Student: What is the target, and where does the binder sit?

Tutor: It is a DNA/RNA non-specific endonuclease from Porphyromonas, possibly just one domain. The site spans an N-terminal helix, a long loop rich in aromatics and prolines, and nearby charged residues. Structures and outcomes here are all computed, so every verdict on binding is a prediction, not a measurement.

Student: The target sequence is: MKQSSKLILGCITALLLGSGLWGCQSRQKPQPPYIPDGTGDASLLECPKVRGREGDFFITHRVNNGTRVNYSLEYDIKLHHALWVCFSFDNYTKQTNVKRTNAWAWDPFIPAQYEVNKSSFEGYDRGHLVASHDRVFSEEANRQTFYYSNMSPQKAAFNQVAWRQLEEVVQKWARNEALTDKMYIAKGGTLTPEGIYPSLSGGKIAVPRNYWMAILVEKGGEWRALGFWISHESSKQLKGGLAPLACSIDELESKTDFDFFPNLEDNIEQKVEAIDPKDCSDLWPGL

The starting design, a 65-residue minibinder, is: MIEFKNEDEEEHYYMAKNYLEYIKLYLNIGKVEPWLLKQWLEVLSMSFEEIDEKKIEKLIKEVLG

Folding the sequences together gives this model.
Amino acid sequence: MKQSSKLILGCITALLLGSGLWGCQSRQKPQPPYIPDGTGDASLLECPKVRGREGDFFITHRVNNGTRVNYSLEYDIKLHHALWVCFSFDNYTKQTNVKRTNAWAWDPFIPAQYEVNKSSFEGYDRGHLVASHDRVFSEEANRQTFYYSNMSPQKAAFNQVAWRQLEEVVQKWARNEALTDKMYIAKGGTLTPEGIYPSLSGGKIAVPRNYWMAILVEKGGEWRALGFWISHESSKQLKGGLAPLACSIDELESKTDFDFFPNLEDNIEQKVEAIDPKDCSDLWPGL
Amino acid sequence: MIEFKNEDEEEHYYMAKNYLEYIKLYLNIGKVEPWLLKQWLEVLSMSFEEIDEKKIEKLIKEVLG
């Protein structure tokens, strides 16, 4: 018997011996989490309208035995790329408790036949969509940002300079209690035939020409939102702020054909999504 | 801090850890799709072939107790 088969049998035996104890105590303790099955939760405020086509996997990744949402994605197995990722910052998820884990791994809720490897990114960085520093409230949460389903092939200068600048400004807003009680974010790259680079022979993962973010903030019962749109050809830090990249959510919806924040109250949604963020730049330091 | 032979061993270690944690959790709640459990066991087996045996033993103890 192979060594790995003996170890797997040992793991199964230990799991079976332990599972009976959970059943015996469920009445007397805080209820165990019901679901860590990866089922997507379309009711989340950050979640764009789900496309739901054949070949999509809609996943909500959870931590703390399934009791807390980490982030969600809709993954296209033909393009080997997420259509979008989405997540939120709140009093817990904004915390900075751990360092970057570098826990590169497959996504357990995507069938292995559709997974990609480090070599599939030849010539590009494994660029996070949900950034490592977006999820540093726990080690488990940070490890999940290193799933290959969360990666986009990114030119090094874009990933390390232009995209990073955008990520850092948004993260600073999210963690500034004077600006933000809660923040809801969706991110992605363009994946239409026109929105990706032409693949040379053997290309596996779609390479977006543009990247975007949709951001909704709540502070003291007041709501505001903005979009970002950035070319993948961007290689340098923008001096003088991010205003050239900013747009209304309505404009971003027109560019991406996604419906952002569909679960927001209709009157609030229509108002905040039409506003050009340049008309209220003092609410967005660093624009 | 675990010292890995190379990046491939490190990736398989975290793959094994993640899949083992989900196997444990799903069996405890009694809700597992058979195809998902089969896939996780196959990936776990594959990853264990790429990881030093002492690291596997440590991983099993860490996750399963």
């Amino acid at each position: 018997m192979k060594q790995s088969s003996k170890l797997i049998l040992g793991c199964i035996t230990a799991l079976l011996l332990g599972s009976g104890l959970w059943g015996c105590q469920s009445r007397q303790k805080p209820q165990p989490p019901y679901i860590p099955d990866g089922t997507g939760d379309a009711s989340l405020l950050e979640c764009p309208k789900v496309r739901g086509r054949e070949g999509d996997f809609f996943i909500t990744h959870r931590v703390n035995n399934g009791t807390r949402v980490n982030y969600s994605l809709e993954y296209d197995i033909k393009l080997h790329h997420a259509l979008w990722v989405c997540f939120s910052f709140d009093n817990y998820t904004k915390q900075t408790n751990v360092k970057r884990t570098n826990a590169w791994a497959w996504d357990p809720f995507i069938p292995a036949q559709y997974e990609v490897n480090k070599s599939s990114f030849e010539g590009y960085d494994r660029g996070h969509l949900v950034a490592s520093h977006d999820r540093v409230f726990s080690e488990e949460a940070n490890r999940q940002t290193f799933y290959y389903s969360n990666m986009s092939p990114q030119k090094a200068a874009f990933n390390q300079v232009a995209w990073r600048q955008l990520e850092e400004v948004v993260q600073k807003w999210a963690r500034n209690e004077a600006l933000t009680d809660k923040m809801y974010i969706a991110k992605g790259g363009t994946l239409t035939p026109e929105g990706i680079y032409p693949s040379l022979s053997g290309g596996k993962i779609a390479v977006p020409r543009n990247y975007w973010m949709a951001i909704l903030v709540e502070k003291g019962g007041e709501w505001r939102a903005l979009g970002f749109w950035i070319s993948h050809e961007s290689s340098k830090q923008l001096k003088g702020g991010l205003a050239p990249l900013a747009c209304s959510i309505d404009e971003l919806e027109s560019k991406t054909d996604f419906d952002f924040f569909p679960n927001l109250e209709d009157n609030i949604e229509q108002k905040v999504e039409a506003i050009d963020p340049k008309d209220c730049s003092d609410l967005w330091p660093g624009l | 801090m675990i010292e890995f032979k190379n990046e491939d061993e490190e990736e398989h270690y975290y793959m094994a850890k993640n899949y083992l944690e989900y196997i444990k959790l799903y069996l405890n709640i009694g809700k597992v799709e058979p195809w998902l459990l089969k896939q996780w066991l196959e990936v776990l087996s594959m990853s264990f072939e790429e990881i030093d045996e002492k690291k596997i033993e440590k991983l099993i103890k860490e996750v399963l107790g």

The first step is K17L, in binder helix 1, where the lysine lies against the target's R143, positive beside positive. Is the variant predicted to bind more weakly or more strongly?

Tutor: More strongly, the prediction says, and it becomes the current lead. Leucine still rests on R143, so the gain probably comes from keeping that contact without the repulsion.

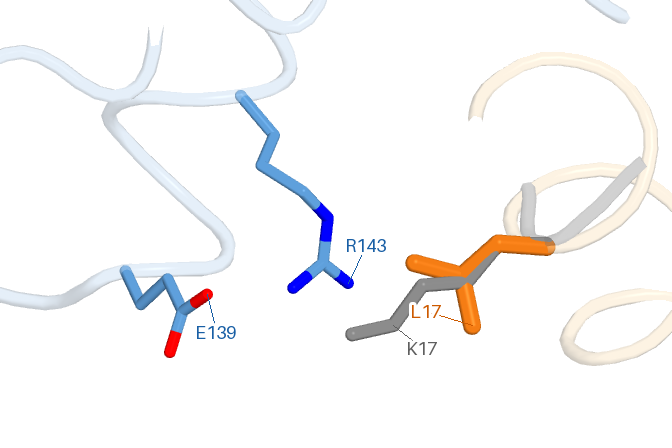
K17L beside target E139 and R143, with the old side chain gray, the new one orange and target residues blue. Each close-up shows one of several predicted models, with close polar atoms joined by dashes; only those that persist from model to model count as bonds in the text.

Student: Binder Y22, in the same helix, lies on target P108 and F109. Does Y22K strengthen, weaken or preserve predicted binding?

Tutor: It strengthens it, by this estimate, and joins K17L in the current lead. Lysine keeps both contacts and adds a salt bridge to target D37. Its long carbon stem seems to stand in for the ring while its tip finds an opposite charge.

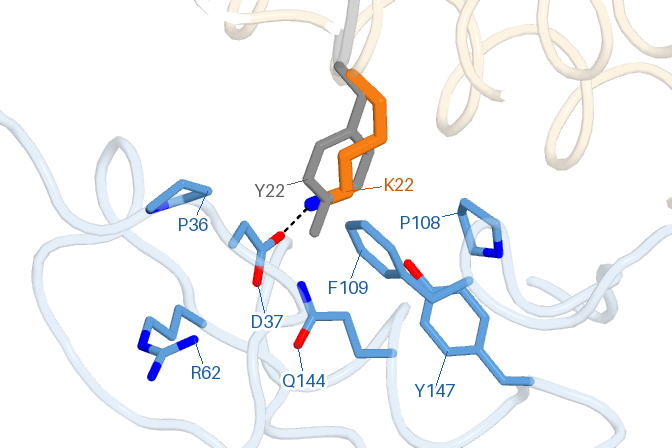
Y22K with target residues including D37, P108 and F109.

Student: Binder E11, also in helix 1, touches target W104, forms a salt bridge with R126, and contacts Y148 with a hydrogen bond. Does E11L reduce the modelled hold?

Tutor: Yes, the predicted hold drops sharply, so E11 stays. No reliable binding arrangement emerges. Leucine can make neither polar interaction, which suggests that the carboxylate anchors this end of the helix.

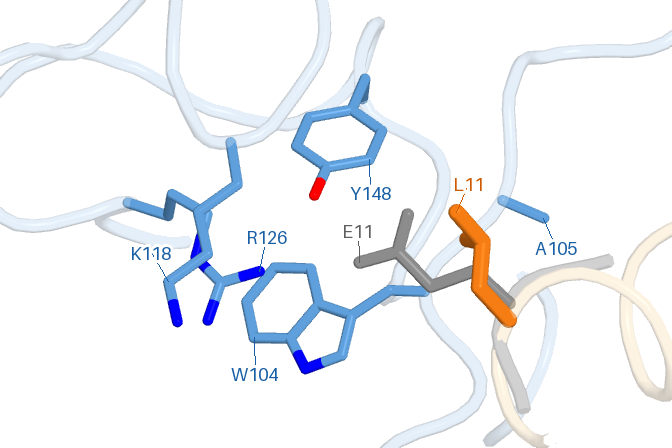
E11L with target residues including W104, R126 and Y148.

Student: Binder I29, at the end of helix 1, has no consistent target contact. Is I29K expected to make the binder less sticky?

Tutor: Yes, far less sticky in the prediction, and isoleucine is kept. The variant has no dependable placement on the target, and the contacts do not explain why.

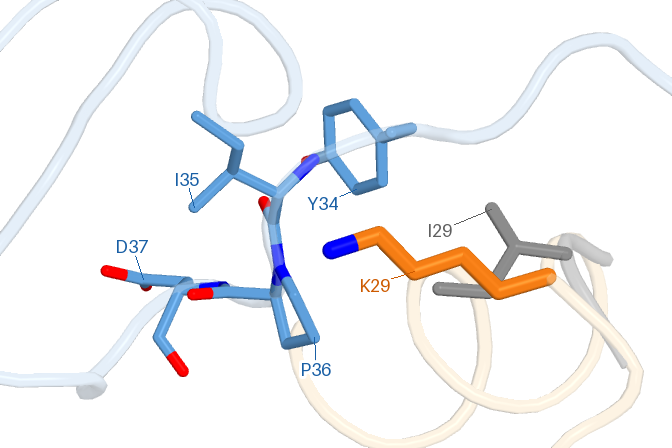
I29K laid onto the earlier design's pose, near target Y34, I35, P36 and D37.

Student: Binder M15, in helix 1, leans on target W106. Is M15Q predicted to bind more weakly or more strongly than the current lead?

Tutor: More strongly, as modelled, so it is carried forward. Glutamine touches target A105 and W106 and hydrogen-bonds to the W106 backbone, while binder Y19 also settles against W106. A neutral amide of similar length apparently preserves the fit and adds a polar link.

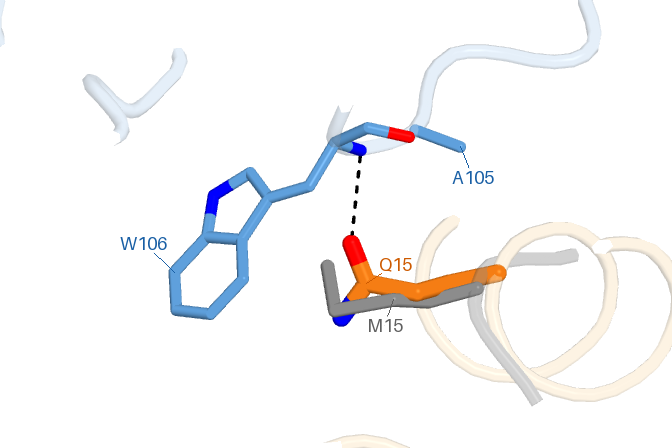
M15Q with target A105 and W106.

Student: Given those contacts of binder Q15 with target A105 and W106, what is your estimate for Q15D?

Tutor: It weakens predicted binding greatly, and glutamine remains. Aspartate keeps the backbone hydrogen bond but no longer lies against W106, and its charge sits near target E115. Binder Y19 loses its contacts with W106 and the D107 backbone, and binder N18 its bond to R143. The hydrogen bond alone seems insufficient when the side chain is short and acidic.

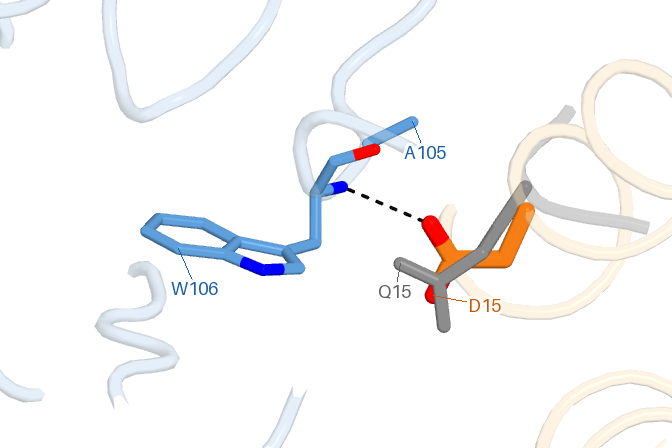
Q15D with target A105 and W106.

Student: In the current lead, N18 in helix 1 hydrogen-bonds to target R143. Does N18W loosen the computed hold?

Tutor: Yes, the expected hold is much weaker, so the replacement is dropped. No trustworthy complex is predicted. The bulky indole may crowd a spot suited to a small amide, besides giving up its bond to R143.

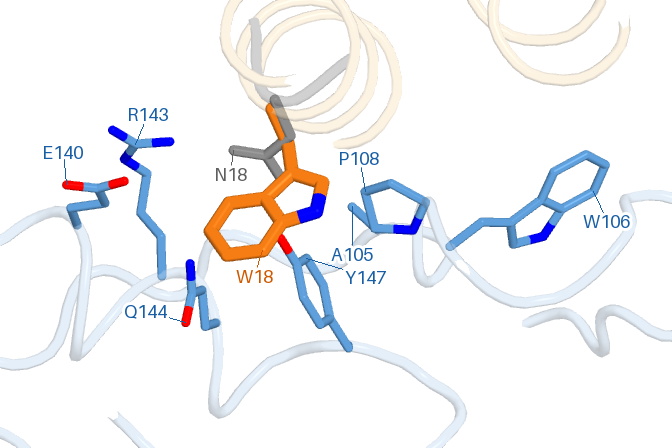
N18W laid onto the earlier design's pose, among target residues including W106, R143 and Y147.

Student: Binder W35, in helix 2, rests on target P111. Is the W35M variant expected to be less sticky?

Tutor: No, it is predicted to be about equally sticky, and the current lead stands. Methionine makes no lasting target contact, but binder Q39 now touches P111. The tryptophan's contribution appears small or easily made up.

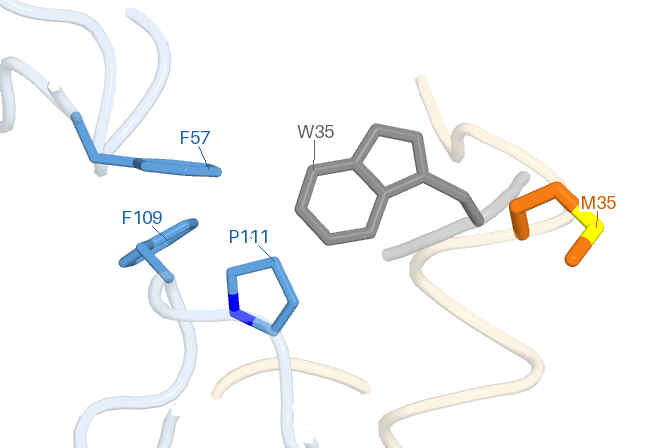
W35M with target F57, F109 and P111.

Student: Binder L44, also in helix 2, only grazes target I8. Is L44N expected to bind more weakly or more strongly?

Tutor: Much more weakly, according to the prediction, so leucine stays. The binder shifts, with asparagine just brushing target M1 and L9. Binder N18 loses its bond to R143, and binder Y19 lets go of W106 and D107. Leucine may support the helix arrangement, which a polar side chain with low helix propensity could disturb.

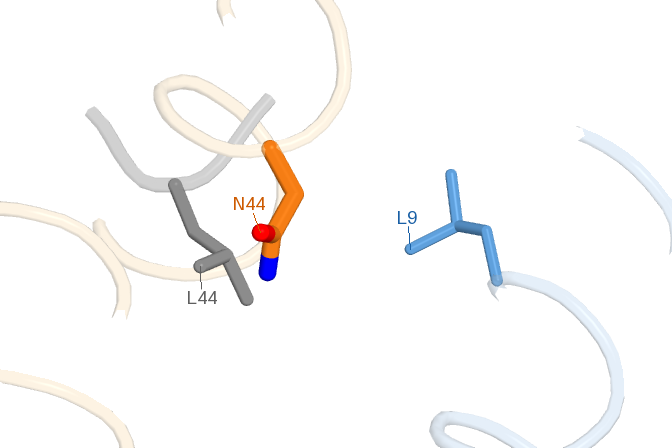
L44N with target L9.

Student: In the current lead, I29 now touches target Y34. Does I29K strengthen, weaken or preserve modelled binding in this setting?

Tutor: It weakens it severely, by this estimate, and is again set aside. As before, no reliable placement emerges. The lost Y34 contact can hardly be the whole reason, since the earlier drop comes without any such contact to lose.

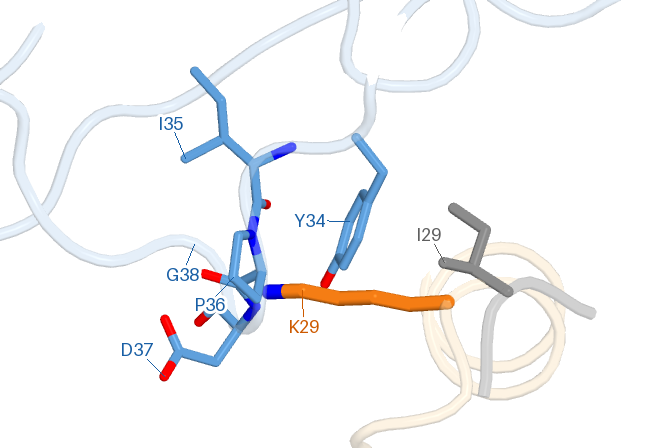
I29K laid onto the earlier design's pose, near target residues including Y34, P36 and D37.

Student: Is I29T, replacing that same binder isoleucine against target Y34, expected to reduce the hold?

Tutor: No, the predicted hold is essentially unaffected, and the current lead keeps I29. Threonine has no regular target contact, while binder Q39 gains contacts with P111 and A112. Touching Y34 therefore looks optional. Threonine shares isoleucine's compact, branched shape, so lysine's length or charge may be the difficulty.

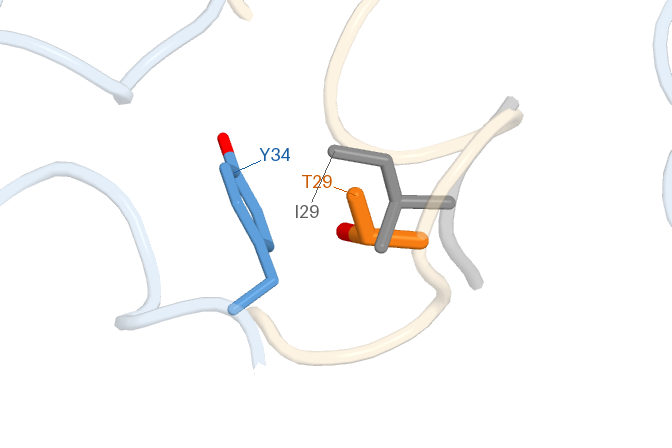
I29T with target Y34.

Student: Binder K22 lies on target P108 and F109, though its salt bridge to D37 is absent in the current lead. Does K22G make the binder less sticky in the prediction?

Tutor: Yes, it is expected to be far less sticky, so lysine is retained. Glycine loses both contacts, and new ones from binder I29 and Q39 do not compensate. Tyrosine and lysine each cover this patch, whereas glycine leaves it bare and probably loosens the helix too.

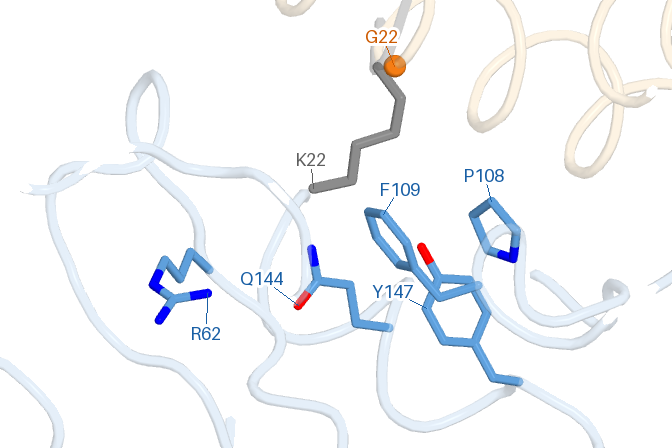
K22G with target residues including P108, F109 and Y147.

Student: Binder L20, in helix 1, makes only glancing contact with target C11 and L15. Is L20A predicted to bind more weakly or more strongly?

Tutor: Far more weakly, as computed, and the current lead is unchanged. Alanine does meet target L15, but the binder moves: its Q15 and Y19 leave W106, and its L41 leaves I12, while its K24 and L27 reach S19. Leucine's bulk may act as a spacer that keeps the other contacts aligned.

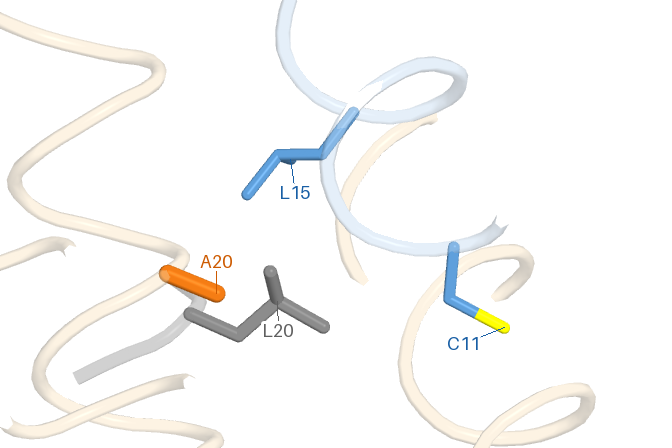
L20A with target C11 and L15.

Student: Binder E49, in helix 2, hydrogen-bonds to target S4. What is your estimate for E49L?

Tutor: It roughly preserves predicted binding and is not adopted. Leucine hardly reaches S4, while binder L20 gains contact with L15, and binder Q39 with P111 and the I110 backbone. The bond to S4 seems dispensable.

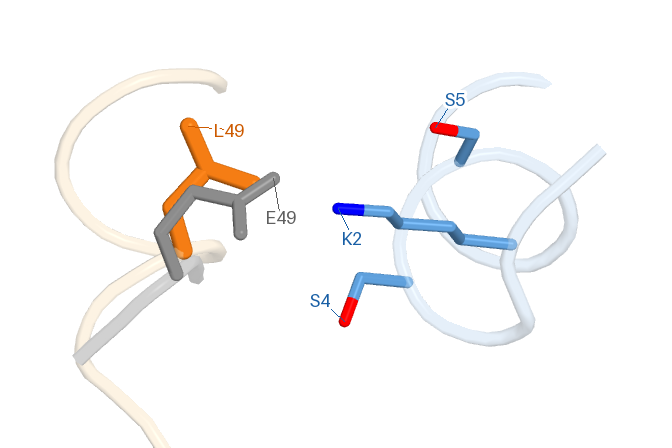
E49L with target K2, S4 and S5.

Student: Which design is best overall?

Tutor: The one carrying K17L, Y22K and M15Q. It is predicted to bind far better than the start, with a confidently modelled interface.

Its sequence is: MIEFKNEDEEEHYYQALNYLEKIKLYLNIGKVEPWLLKQWLEVLSMSFEEIDEKKIEKLIKEVLG

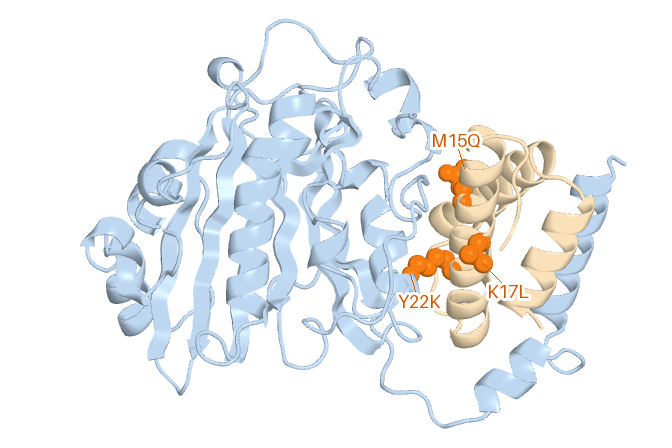
The whole final complex, with the target pale blue, the binder pale orange and the side chains that differ from the start as orange spheres.

Student: So what does this target want from a binder?

Tutor: The predictions favor an interface carried by helix 1. They favor glutamate at binder position 11, facing target R126 and Y148, and a long, neutral hydrogen-bonding side chain at 15, against W106. Near target R143, they favor an uncharged residue at 17 and a small amide at 18. Position 22 needs enough side chain to cover P108 and F109, with lysine preferred to tyrosine.

They also favor keeping leucine at binder positions 20 and 44, despite their slight target contact. Positions 35 and 49 look tolerant, and 29 accepts threonine. What they disfavor is a positive charge at 17 or 29, loss of the carboxylate at 11, a short acid at 15, a bulky ring at 18, glycine at 22, and shrinking L20 or making L44 polar.